# Designing a minibinder against a Bacteroidota response regulator

A leucine in a surface loop, flanked by a hydrophobic patch and a run of acidic side chains, marked the binding site on this response regulator from Bacteroidota. The structures and binding outcomes described here were all predicted from modelled interfaces, never measured.

Target sequence: MSSAIKILLADDDKEDQLILSDAFEQIGITNVVHFVDNGENALRHLEQCYVENALPQLIILDLNMPRMNGTQTLRLAKKDERFKHIPIIIYSTSLNNIEKDECIRLGAHSYIIKPLTFSEYVKSAQYFYNLCSTN

Starting binder, 76 residues: MSPEEYALMLNRKFRRRYKRLARQLGGRFAPVRFVIEDANGRPIVEVVFTPDDAEETDEEQDERVRRAMRAYAAAQ

Modelled complex:
């Protein structure tokens, strides 16, 4: 069975996009993630996916993005009847518990701190992919 | 991007992230090991950063990584 896009990932940091893409490739998974670089593009992509009956099974959001940040994107996606069922993981560089608690209250599935090693990125990629498989 | 450029990019990014997280915790830097790995996850180079390294510039730290990589290559 051919792979289809299962994950929408919003992050304006091209290096973090590359690192995670390489981590997926390390575990033999390609063409599963669609990357966008801000929240507006994430929502626009979700609208297109909805029309095409091809919604992703998982959304991953960085918090600090230009134009529309991850918290705003989370809020809007969770208020939308078309998208609110899709699990959203916040993938952040910050230990701020106030920010974490807000994301959880807004309906985030979980709040994960971006790792400090490539091998931990590989573990993250496996975890993200496994979330798609269980739905 | 060459394998060397990729390794330097990873090291710099993770080093900066560690420093940011340590400041958020209000603590001093503990020595931390950054391991550069090949495509199979095998370690190529290990670089240790210590509290004294916190005053180095990014370029000084990059040069330490380059030196470690050259030493590793020479030992193969």

That leucine was the target's Leu116. The binder's first helix lay across it, touching it with Phe14, Arg17, Tyr18 and Leu21, while the binder's Lys13 paired with the target's Asp13, Glu15 and Asp16. Every mutation below was made in the binder, on the current lead, the best design up to that point.

## 1. L21R/R28N/V32L

This variant outperformed the starting design in silico and became the current lead. Arg21 gave up leucine's contact with the target's Ile113, but kept Leu95 and Leu116 and hydrogen-bonded to the Lys114 backbone. Arginine can pack with its stem while its tip donates hydrogen bonds. The binder's Leu32, on a strand, newly reached Leu116, while loop position 28 stayed off the interface. Either new contact may have helped.

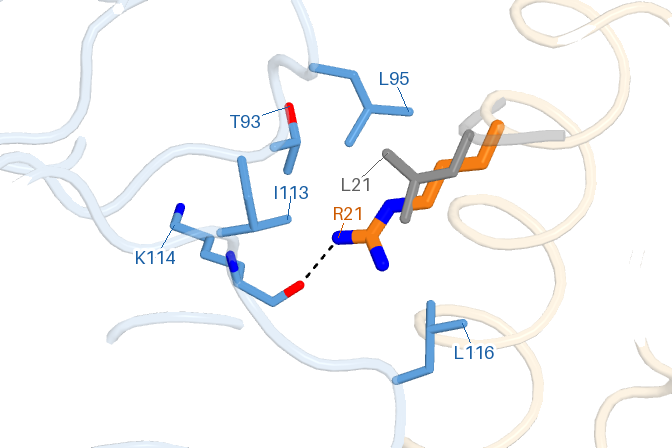
L21R near Leu95, Lys114 and Leu116, with the old side chain gray, the new one orange and target residues blue. Dashes in these pictures mark polar contacts in a single prediction; a bond that most other predictions lack is treated as absent in the text.

## 2. R17W/R21M/L25W

Computed binding fell sharply, and no reliable pose emerged. The binder's Arg17 had formed a salt bridge with the target's Asp16 and hydrogen bonds to Tyr121 and the Pro115 backbone. Tryptophan could not reproduce that network, methionine lacked Arg21's hydrogen-bond donors, and Trp25 added bulk where leucine had met the target's Leu95. Their separate effects remained unknown.

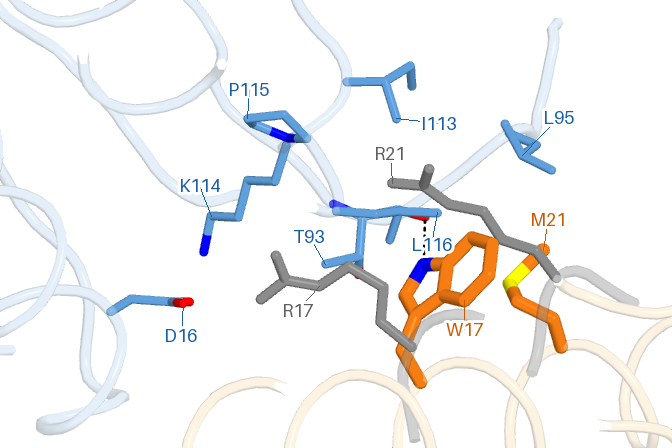
R17W and R21M near the target's Asp16, Leu95 and Leu116.

## 3. A39S

Predicted binding held about level, so the current lead stayed. Neither side chain at this binder loop position steadily touched the target.

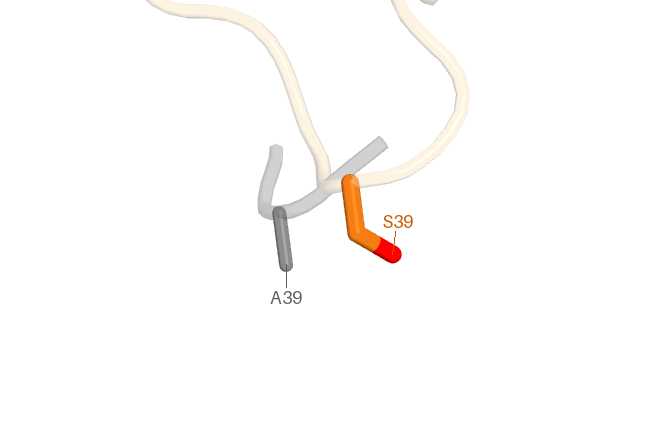
A39S, with no target residue close enough to draw.

## 4. Y6L/R17H/R21I

The predicted effect was strongly negative, with no dependable pose. Leucine lacked the hydrogen bond that the binder's Tyr6 had made to the target's Asp22. Histidine, short and mostly neutral, and nonpolar isoleucine probably could not replace the arginines' polar contacts either.

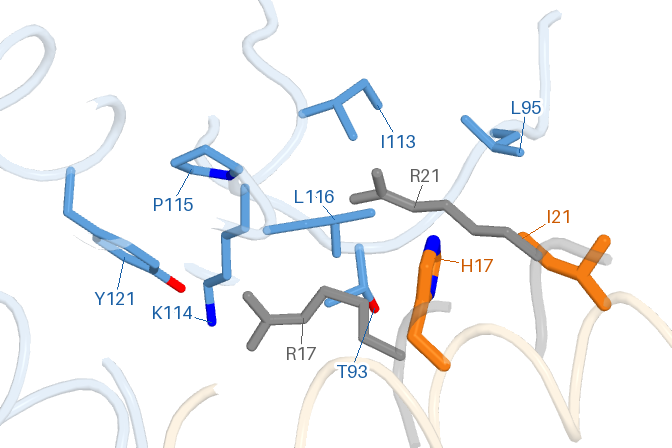
R17H and R21I near the target's Leu95, Lys114 and Tyr121.

## 5. M9H

By the model, this variant was far less likely to bind, and it could not be placed with confidence. The binder's Met9, in the first helix, had rested against the target's Glu15 and Ile19. A rigid, polar ring apparently could not stand in for that flexible, greasy chain.

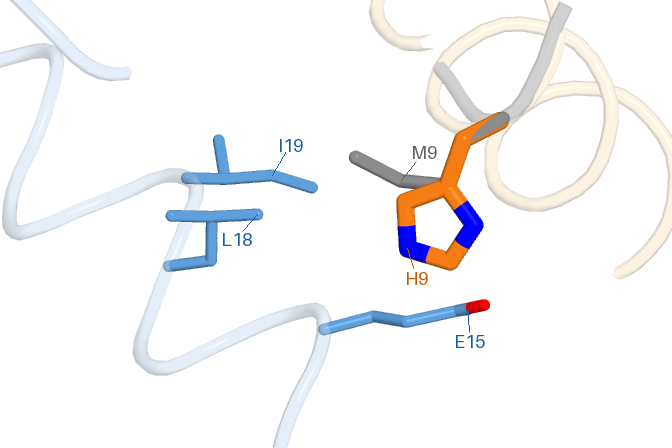
M9H, overlaid near the target's Glu15, Leu18 and Ile19.

## 6. F14G/R21L/A71E

Computed binding went down. The binder's Phe14 had packed against the target's Leu116, Thr117, Phe118 and Tyr121, whereas glycine only grazed Leu116. Leu21 merely brushed Leu95, and Glu71, in the second helix, made no steady contact. The binder shifted, bringing its Tyr6 to the target's Phe118 and breaking Arg17's salt bridge. Losing the ring was a plausible cause, though not an isolated one.

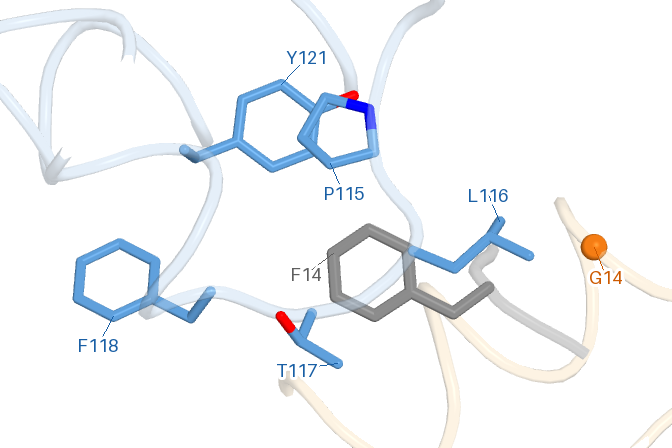
F14G beside the target's Leu116, Phe118 and Tyr121.

## 7. A54D

The predicted effect was positive, and the mutation was carried forward. This binder loop position had no steady target contact before or after. Elsewhere, the binder's Met1 settled against the target's Leu18, but the contacts offered no direct explanation.

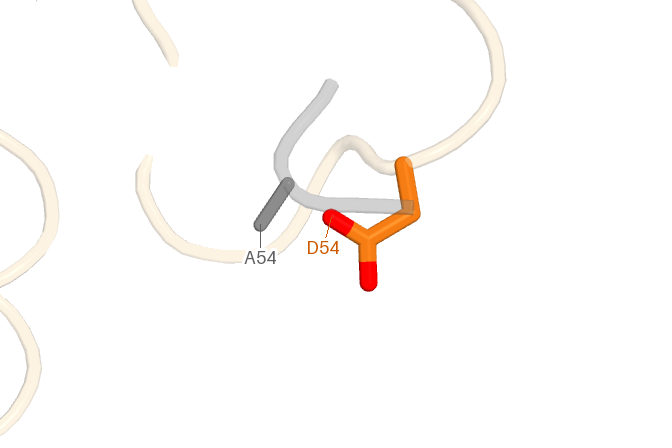
A54D, with no target residue within drawing range.

## 8. F29L

Computed binding went up, making this variant the current lead. The binder's Phe29, in a loop, had touched the target's Leu116, and the smaller leucine did not. That contact was evidently dispensable, though why the swap helped was unclear.

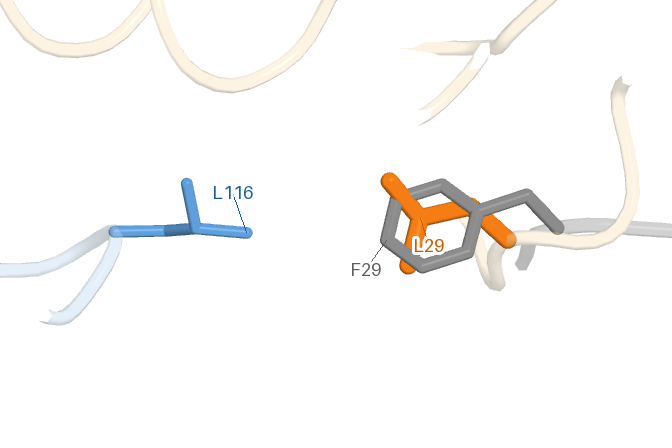
F29L and the target's Leu116.

## 9. F14N/R17K/L25F

This variant badly underperformed in silico and yielded no trustworthy pose. Asparagine put a small polar group where the binder's Phe14 had covered a largely hydrophobic patch. Lysine kept Arg17's charge but not its broad hydrogen-bonding head, and Phe25 enlarged the side chain facing the target's Leu95. Any of these could have contributed.

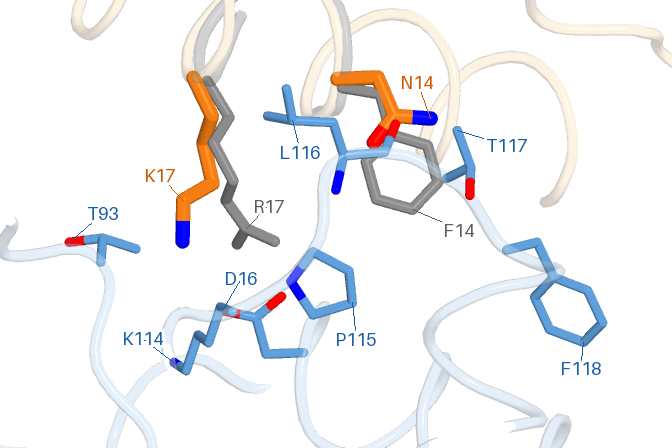
R17K and F14N, overlaid near the target's Asp16, Leu116 and Phe118.

## 10. R20E

The predicted effect was neutral, and the mutation was not kept. Position 20 lay in the binding helix without steadily contacting the target, which probably explained why reversing its charge was tolerated. The binder's Gln24 gained a hydrogen bond to the target's Leu95 backbone, to no evident benefit.

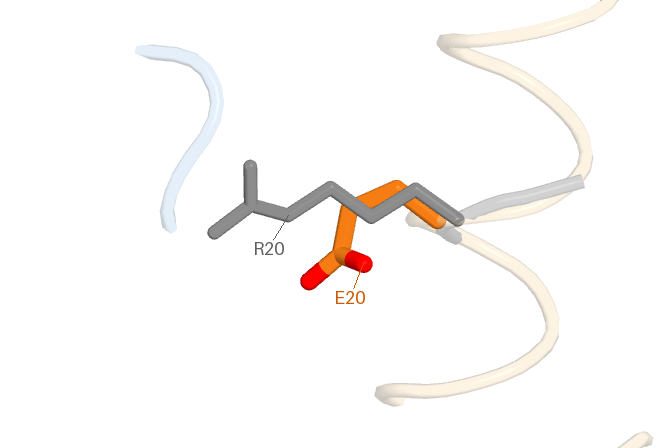
R20E, with no target residue near enough to show.

## 11. M1I/F14Y/R21I

Computed binding dropped steeply. The binder's Tyr14 kept most of phenylalanine's packing and hydrogen-bonded to the target's Phe118 backbone, but lost Ile19. Ile21 held only Leu116, giving up Leu95 and the Lys114 backbone, and Ile1 let go of Leu18. The new hydrogen bond apparently did not offset these losses, although tyrosine was never tested alone.

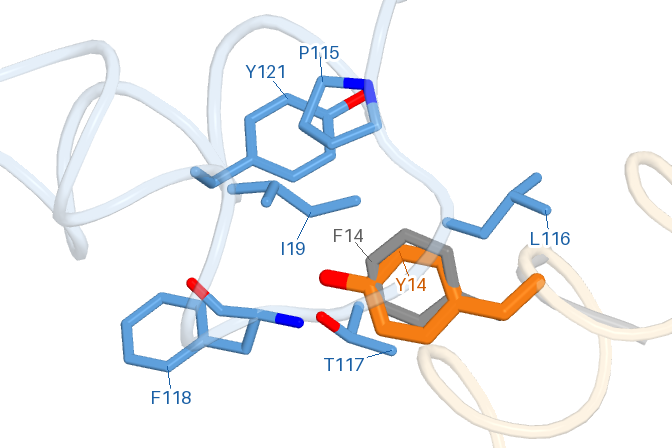
F14Y near the target's Ile19, Phe118 and Tyr121.

## 12. N11L

This variant roughly matched the current lead in silico and was set aside. Neither residue at this binder helix position engaged the target. The binder's Met1 lost its contact with the target's Leu18, suggesting that contact mattered little.

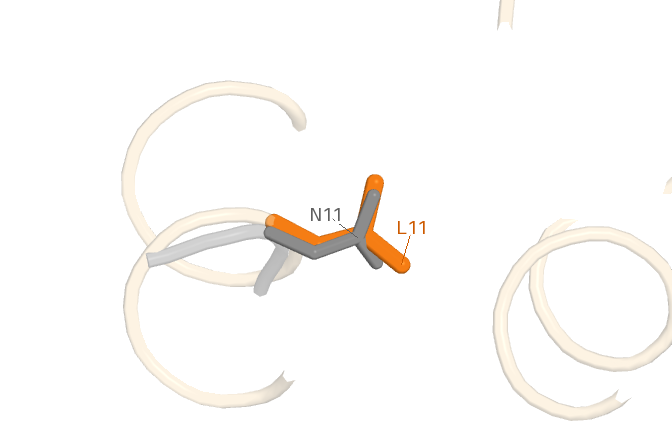
N11L, with no target residue in range.

## 13. K13Y/Q24E/L32F

The model rated this variant much less likely to bind. The binder's Tyr13 hydrogen-bonded to the target's Asp16 and Tyr121, but forfeited lysine's salt bridges to Asp13 and Glu15. Glu24 hardly reached Leu95, while Phe32 kept leucine's contacts with Leu116 and Thr117. The binder's Arg16 picked up Glu15, but packing near the start of the helix thinned. Removing a positive charge from an acidic patch was a likely, though unproven, cause.

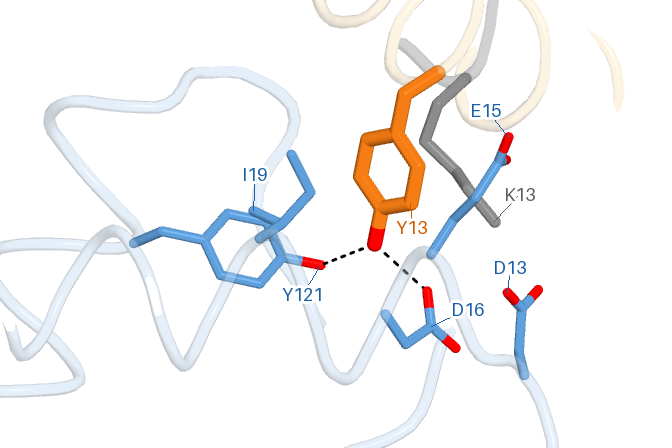
K13Y among the target's Asp13, Glu15, Asp16 and Tyr121.

## 14. I36G

The predicted effect was severely negative, although this binder strand position had no steady target contact. Glycine suits strands poorly and may have loosened the fold. Consistent with that, the binder's Leu32 lost the target's Thr117.

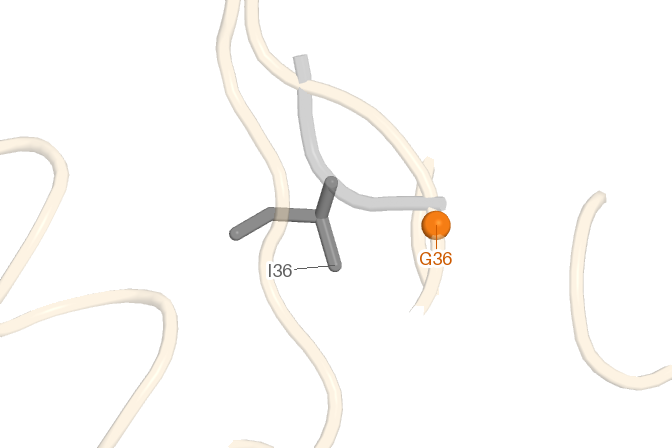
I36G, with no target residue close enough to appear.

## 15. L10I

Computed binding declined. Both side chains at this binder helix position packed against the target's Ile19, so the contacts did not explain the result. Isoleucine branches nearer the backbone and may have suited the helix less well.

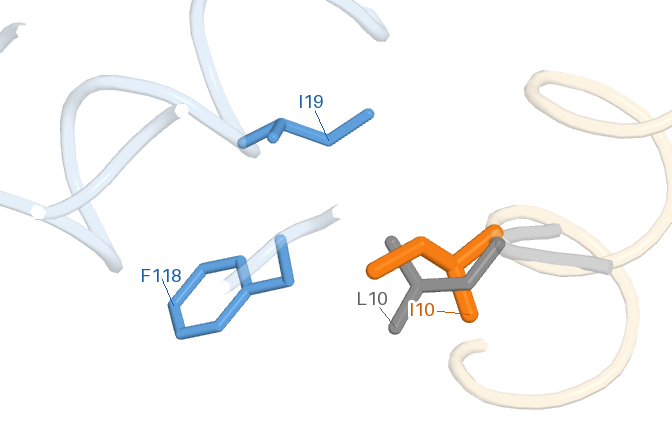
L10I beside the target's Ile19 and Phe118.

## 16. R17S

This variant underperformed in silico. Serine only skimmed the target's Leu116, losing arginine's bonds to Asp16, Pro115 and Tyr121 and its packing on Thr93 and Lys114. The binder's Lys13 also lost its salt bridge to Glu15. This lone mutation suggested that Arg17 was worth its place despite the like charge of the target's Lys114 nearby.

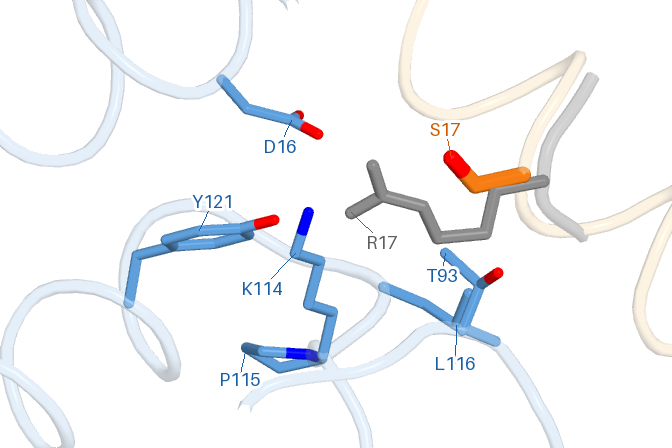
R17S near the target's Asp16, Pro115 and Tyr121.

## What the predictions favor

The best design was variant 8, carrying L21R/R28N/F29L/V32L/A54D. It far outperformed the start in silico, with a confidently modelled interface.

Final sequence: MSPEEYALMLNRKFRRRYKRRARQLGGNLAPLRFVIEDANGRPIVEVVFTPDDDEETDEEQDERVRRAMRAYAAAQ

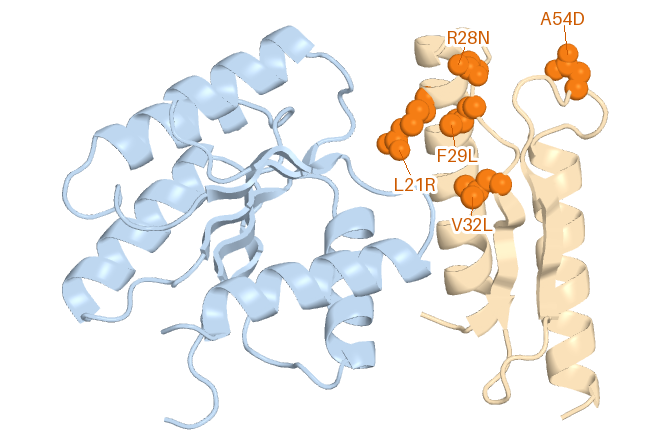
The final complex, with the target pale blue, the binder pale orange and the changed side chains as orange spheres.

The predictions favored a binder helix with Arg17 bridging the target's Asp16 and its Pro115 loop, and with Met9 and Leu10 against Ile19. Single mutations supported each of these choices.

Evidence from combined mutations, which was less certain, favored a positive side chain at binder position 13 for the acidic patch, phenylalanine at 14 for the surface around Phe118, and arginine at 21 to reach the Lys114 backbone. In the best design, the binder's Tyr18 and Leu32 added hydrophobic cover for Leu116, while Tyr6 met Asp22 and Leu25 met Leu95.

The changes to avoid, by the model, were shortening Arg17, putting histidine at 9 or isoleucine at 10, and placing glycine at strand position 36, even though it lay off the interface.